Editing a minibinder against an Arenibacter heavy-metal-associated domain-containing protein

Target sequence: MWAVAKIQHLKTDADRLKIIRNLNRILDIRVVDVDVLEGKLFFRYKNSFAFEQAKRELYRIGYPMITYTRSGEPNESTDQSYWT

Starting binder sequence: HHRRLSAAELREALREFIRRFRELAERVRGMSPRTRMAYFLFFIFMFAFDFLRRNGFSEEEAEDILDRMEEDIVRGVRRYLRLIREAEERRRQ

Modelled complex:
Amino acid sequence: MWAVAKIQHLKTDADRLKIIRNLNRILDIRVVDVDVLEGKLFFRYKNSFAFEQAKRELYRIGYPMITYTRSGEPNESTDQSYWT
Amino acid sequence: HHRRLSAAELREALREFIRRFRELAERVRGMSPRTRMAYFLFFIFMFAFDFLRRNGFSEEEAEDILDRMEEDIVRGVRRYLRLIREAEERRRQ
């Protein structure tokens, strides 16, 4: 399963590296990309338990999820303008 | 069991995929190749998951299918990004 999340306080490459190091320690999490310019984290997770572990870990290290979208969650519009 | 798709239904799904993929490609133009790849992969997996769910696959079945297809999908997006990068470089000359 795939997720994209808006991350609070994600502004520098140091923030990016800290997020990558801490999330890759979680067994069922794989970081795909960290977009510092947009403050977005792209990652894979195996199940809902792993997703909640990633959310808690991000909060613990000072980079909480503000919003997120997961694969398989419908949005309110079929035109999917939520990318903008 | 799952409903069998007709050729016409598959063509319509592919038409919708191409339309939305082109819109995404335009919105992410100018982003780094790594960031564009992340957006493209997320869109492809989201579209494919939604398509499978609408066609009678359970959440677990759809996830299993996409897990098995992941390497091929990643390879395809990587190849696509190489091709458009090469085309962009030719236009700058």

All structures and binding effects described here are computed predictions, not measurements.

1. Problem: Binder Glu70, in helix 3, forms salt bridges with target Arg30 and Arg44. Is E70Q a gain, a loss or a wash? Solution: A predicted loss, so the starting design remains the parent sequence. The variant cannot be placed reliably on the target. Glutamine keeps the length but drops the charge, which the arginines probably favor.

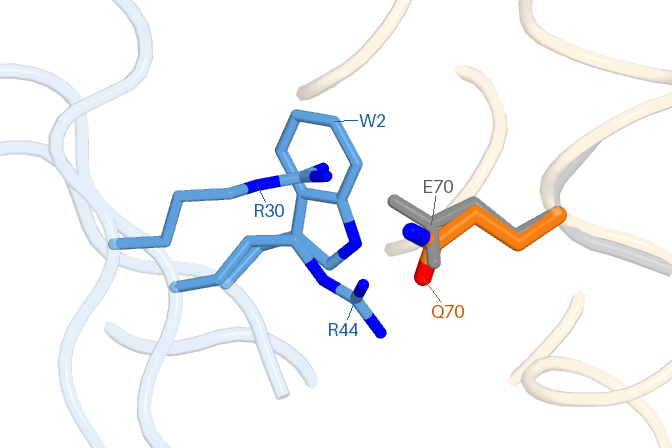
E70Q overlaid on the earlier pose near target Arg30 and Arg44, with the old side chain gray, the new one orange and target residues blue. These views use one predicted model apiece and draw its polar contacts as dashes; the text counts only contacts that most of the models share.

2. Problem: Binder Ala38, in helix 2, rests against target Phe42. Is binding worse or better with A38Y? Solution: Worse, by prediction, and the edit is dropped. No dependable pose emerges, perhaps because a tyrosine ring is too large for a space that suits a methyl group.

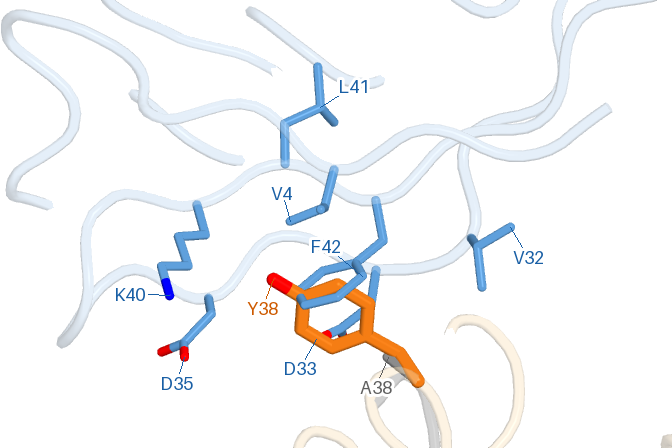
A38Y overlaid on the earlier pose near target Val32, Asp33 and Phe42.

3. Problem: Binder Phe45, in helix 2, lies against target Trp2. What is expected of F45M relative to the parent sequence? Solution: Likely improved binding, and the edit is kept. Met45 still touches Trp2, and binder Met46 now joins it. Binder Phe42 trades target Thr69 and Trp83 for Val32 and Phe43, while binder Arg34 stops packing against target Asp33. A flexible side chain may let the helix settle more comfortably.

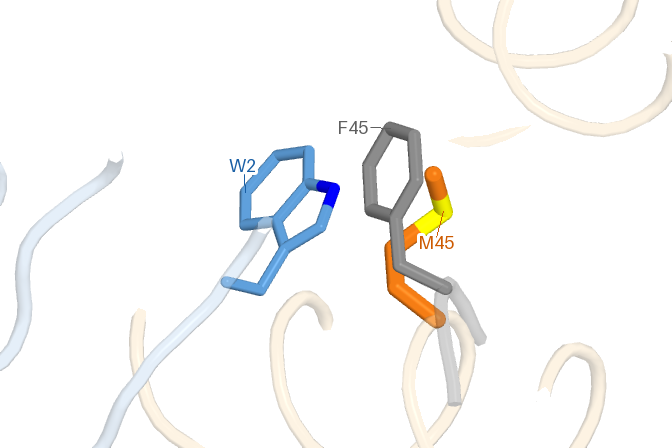
F45M beside target Trp2.

4. Problem: Binder Phe43, in helix 2, contacts target Trp83. Does F43I bring a gain, a loss or a wash? Solution: A large predicted loss, and the edit is discarded. The binding pose becomes uncertain. Short, branched isoleucine probably cannot replace the broad face that phenylalanine offers the tryptophan.

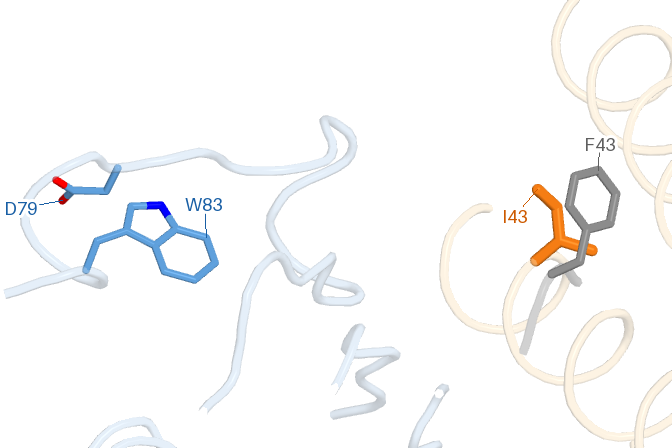
F43I with target Asp79 and Trp83.

5. Problem: Binder Glu63, in helix 3, sits against target Met1. Is binding worse or better with E63W? Solution: Much worse, by prediction, so Glu63 stays. The complex has no trustworthy arrangement; the bulky indole may crowd the target's N-terminus.

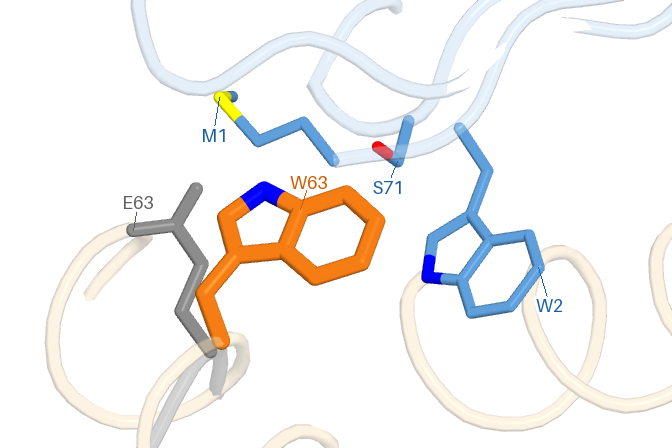
E63W overlaid on the earlier pose near target Met1, Trp2 and Ser71.

6. Problem: Binder Leu24 in helix 1 touches target Trp83, and binder Leu41 in helix 2 touches target Trp2. How should L24M with L41F compare with the parent sequence? Solution: Binding is likely impaired, and neither edit is kept. No reliable pose is found. A rigid ring might fit poorly beside Trp2, but this step cannot separate the two edits.

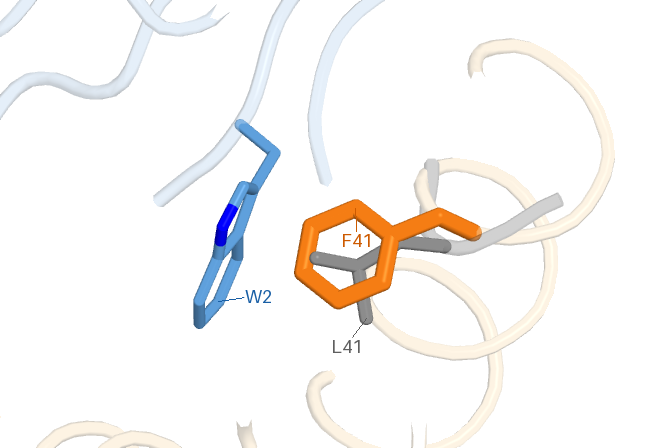
L41F beside target Trp2.

7. Problem: Binder Arg27, in helix 1, contacts target Trp83 and Thr84 and hydrogen-bonds to the Trp83 backbone. Binder Glu70 touches target Trp2 and pairs with Arg44. Are R27S and E70D together a gain, a loss or a wash? Solution: A large predicted loss; both are dropped. The binder's placement is unresolved. Each edit shortens a side chain, so either could leave its partners out of reach.

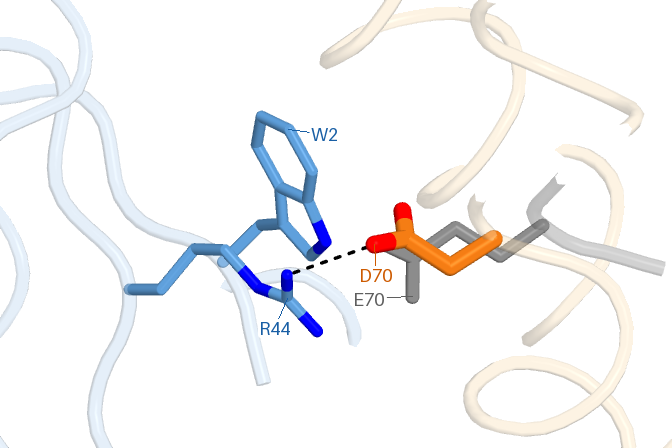
E70D with target Trp2 and Arg44.

8. Problem: Binder Thr35, in helix 2, leans on target Asp35. Is binding worse or better with T35L? Solution: Better, by prediction, and the edit enters the parent sequence. Leu35 spans target Asp33 and Asp35, although binder Leu24 and Arg27 lose touch with target Trp83. Leucine may cover more of the strand, and it generally suits a helix better than threonine does.

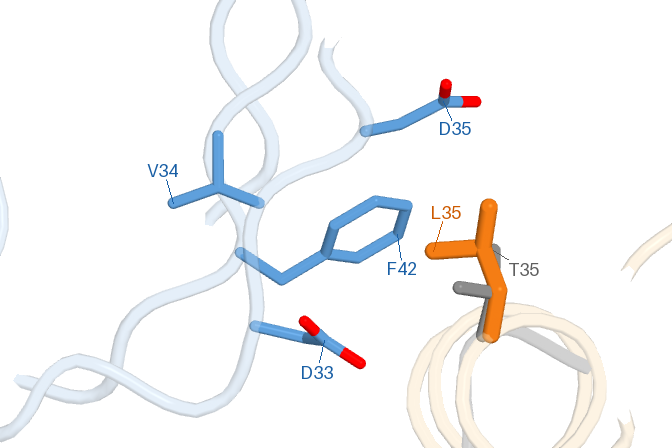
T35L with target Asp33, Val34 and Asp35.

9. Problem: Binder Glu63 lies against target Met1 and hydrogen-bonds to its backbone. What is the expected effect of E63K? Solution: Likely weaker binding, so the parent sequence stands. Lys63 still touches Met1 but lacks the hydrogen bond, and binder Met46 exchanges target Trp2 and Ala3 for Arg70. A positive charge may be unwelcome near the target's amino terminus.

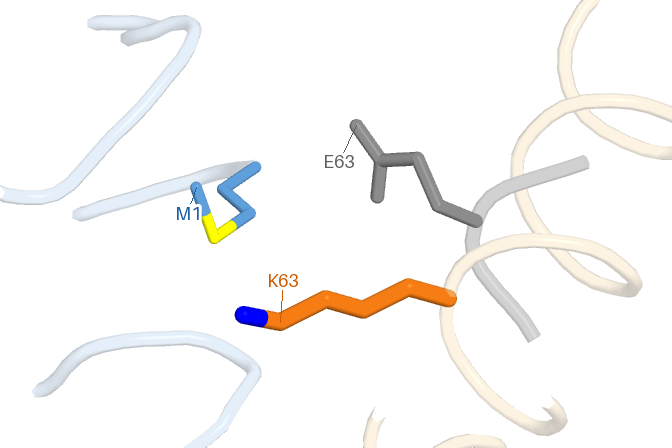
E63K beside target Met1.

10. Problem: Binder Met31, in the loop before helix 2, only grazes target Asp35. Is M31K a gain, a loss or a wash? Solution: A predicted gain, which is carried forward. Lys31 forms salt bridges with target Asp35 and Glu38, and binder Leu24 and Arg27 regain target Trp83, hydrogen bond included. Matching this acidic patch with a positive charge is the likely benefit.

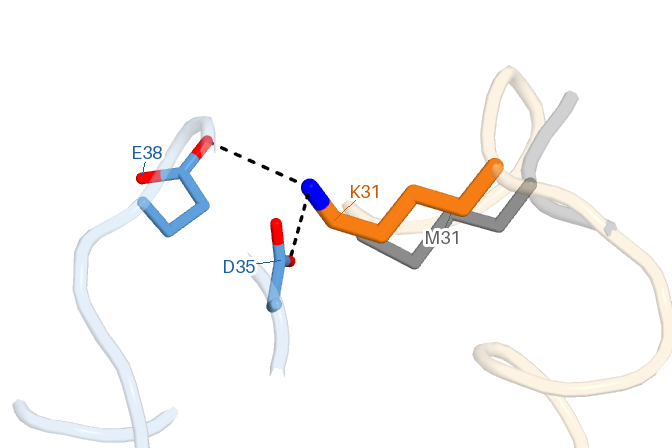
M31K with target Asp35 and Glu38.

11. Problem: Binder Leu24 touches target Trp83, while binder Phe49, in helix 2, covers target Met1, Ser71 and Gly72. Is binding worse or better with L24V and F49L? Solution: Far worse, by prediction, and both are discarded. Val24 still reaches Trp83, but Leu49 keeps only Ser71. Binder Arg27, Tyr39 and Met46 also lose packing with target Thr84, Lys40 and Trp2, respectively. The missing ring is a plausible cause, though L24V may contribute.

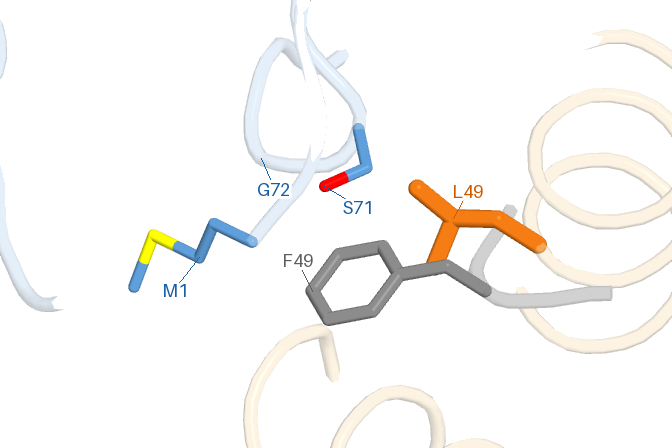
F49L with target Met1, Ser71 and Gly72.

12. Problem: Binder Leu35 spans target Asp33 and Asp35, and binder Asp67, in helix 3, brushes target Arg44. How should L35K with D67Q fare against the parent sequence? Solution: Binding is likely impaired; neither edit stays. Lys35 keeps both contacts, adding a salt bridge to target Asp33 and a hydrogen bond to the target Val34 backbone. Gln67 has no lasting partner, and binder Arg34 stops packing against Asp33. The new polar bonds may not repay the cost of shedding water, or the lost charge at binder position 67 may matter.

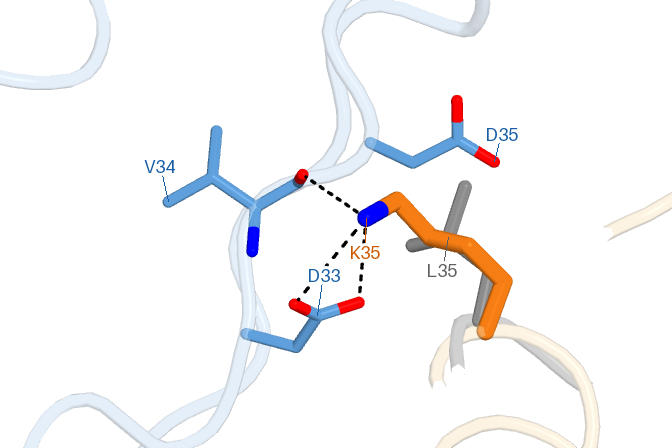
L35K with target Asp33, Val34 and Asp35.

13. Problem: Binder Asp50, in helix 2, makes no consistent contact with the target. Is D50N a gain, a loss or a wash? Solution: A predicted wash, so the parent sequence is unchanged. Asn50 hydrogen-bonds to the backbone of target Gly72, but this may merely replace a bond to water.

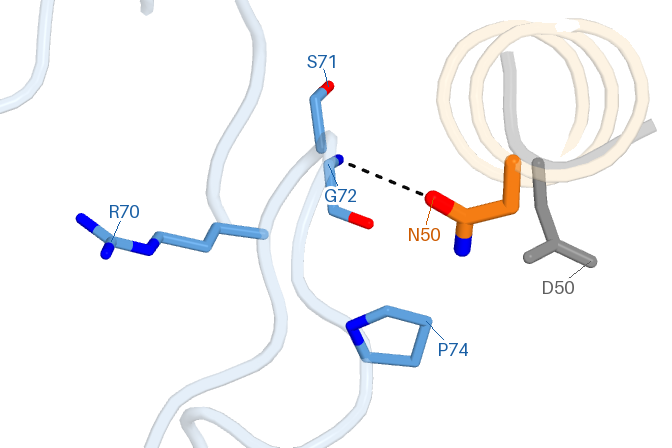
D50N near target Ser71, Gly72 and Pro74.

14. Problem: Binder Met46, in helix 2, contacts target Trp2, Ala3, Val4, Thr69 and Trp83. Is binding worse or better with M46G? Solution: Much worse, by prediction, and the edit is dropped. Gly46 holds no stable contact, the pose shifts, and binder Leu24 and Arg27 let go of target Trp83. Glycine probably leaves a hydrophobic cavity and may also loosen the helix.

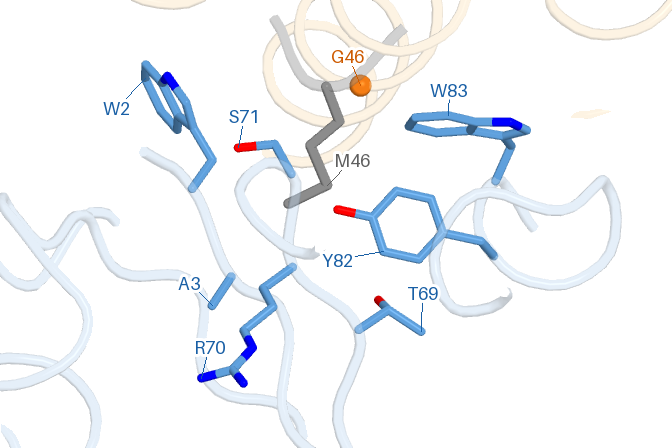
M46G with target Trp2, Ala3, Thr69 and Trp83.

15. Problem: Binder Arg34, in helix 2, forms a salt bridge with target Asp33, and binder Glu63 hydrogen-bonds to the target Met1 backbone. What is expected of R34H with E63Q? Solution: Binding is likely comparable, and the parent sequence is retained. His34 and Gln63 only skim those partners. Both polar bonds therefore seem dispensable, unless the edits offset each other, so the predicted losses in steps 5 and 9 more likely reflect added bulk or positive charge.

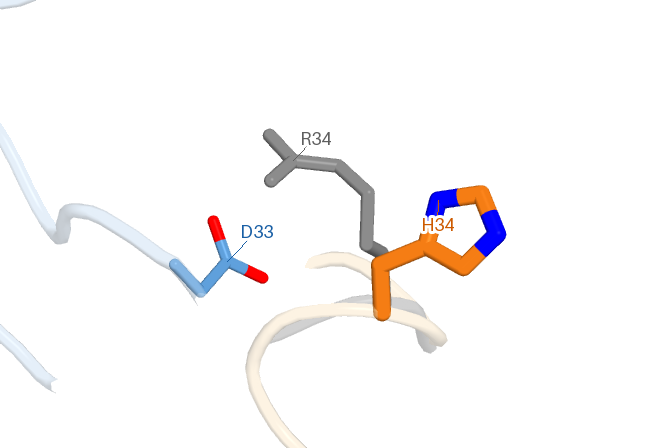
R34H beside target Asp33.

16. Problem: Binder Lys31 pairs with target Asp35 and Glu38. Binder Tyr39, in helix 2, hydrogen-bonds to target Asp35 and touches Lys40, Phe42 and Trp83. Are K31S and Y39W a gain, a loss or a wash? Solution: A large predicted loss; both are set aside. No convincing pose results. Serine removes the charge and tryptophan replaces the hydroxyl-bearing ring with a bulkier one, so either could be responsible.

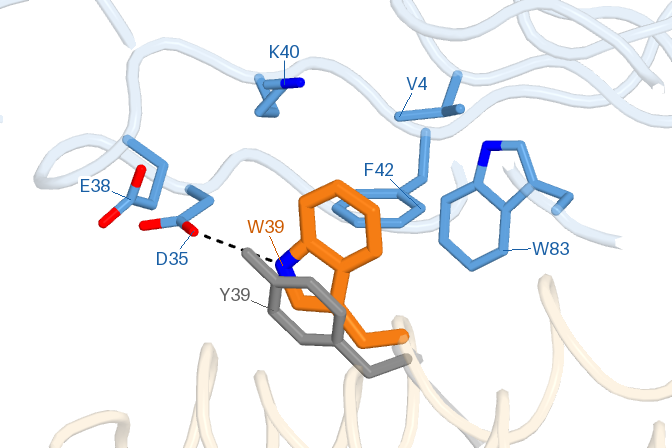
Y39W with target Asp35, Lys40, Phe42 and Trp83.

17. Problem: In binder helix 1, Arg20 grazes target Trp83 and Leu24 rests on it. Is binding worse or better with R20K and L24M? Solution: Neither; it is predicted to be about the same, and the edits are not kept. Lys20 meets target Gln80, and Met24 holds on to Trp83. Binder Lys31 gains packing with target Asp35, while binder Tyr39 loses it with target Lys40. This apparent tolerance of Met24 casts suspicion on L41F in step 6, although the surrounding sequence differs.

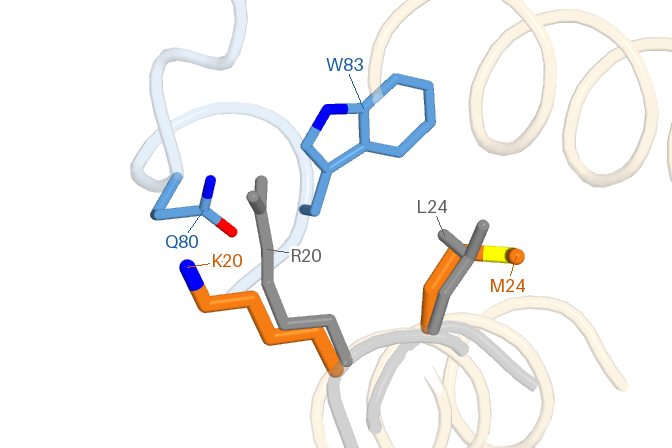
R20K and L24M with target Gln80 and Trp83.

18. Problem: Binder Met46 touches target Trp2, Ala3, Val4, Thr69 and Trp83, while binder Asp50 has no regular partner. How should M46I with D50N compare with the parent sequence? Solution: Binding is likely improved, and both edits are kept. Ile46 retains target Trp2, Thr69 and Trp83, trading Ala3 and Val4 for Arg70. Asn50 hydrogen-bonds to the target Gly72 backbone. Since D50N alone was a wash on this same parent sequence, the gain probably comes from M46I or from the combination. Isoleucine may fill the site with less flexibility to give up.

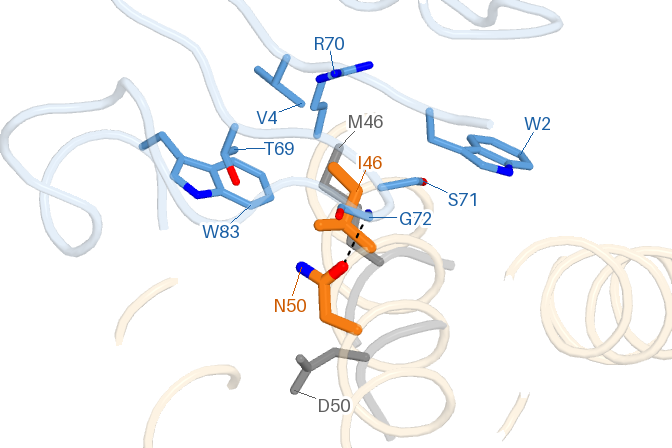
M46I and D50N with target Trp2, Thr69, Arg70, Gly72 and Trp83.

The best design carries M31K, T35L, F45M, M46I and D50N. It is predicted to bind far better than the starting design, with a confidently modelled interface.

Final binder sequence: HHRRLSAAELREALREFIRRFRELAERVRGKSPRLRMAYFLFFIMIFAFNFLRRNGFSEEEAEDILDRMEEDIVRGVRRYLRLIREAEERRRQ

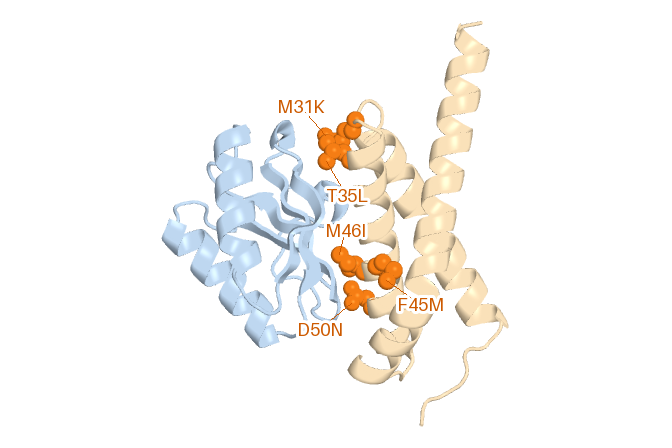
The final complex, with the target pale blue, the binder pale orange and side chains that differ from the start as orange spheres.

The predictions favor a hydrophobic face on binder helix 2 that covers target Trp2, Phe42 and Trp83. On the binder, that means a small residue at 38, phenylalanine at 43, flexible methionine at 45 and a substantial aliphatic side chain such as isoleucine at 46. Binder Phe42 lies across the target's strands but was never edited. Keeping binder Arg27, Tyr39, Leu41 and Phe49 also looks prudent, though each was changed only in a pair.

Around that face, the predictions favor binder Lys31 beside target Asp35 and Glu38, binder Leu35 over target Asp35, and binder Glu70 opposite target Arg44. Binder positions 20, 24, 34 and 50 appear more forgiving. The predictions argue against a bulky ring at binder position 38, tryptophan or lysine at 63, isoleucine at 43, glycine at 46 and loss of the charge at 70. An extra hydrogen bond or salt bridge does not by itself ensure better predicted binding.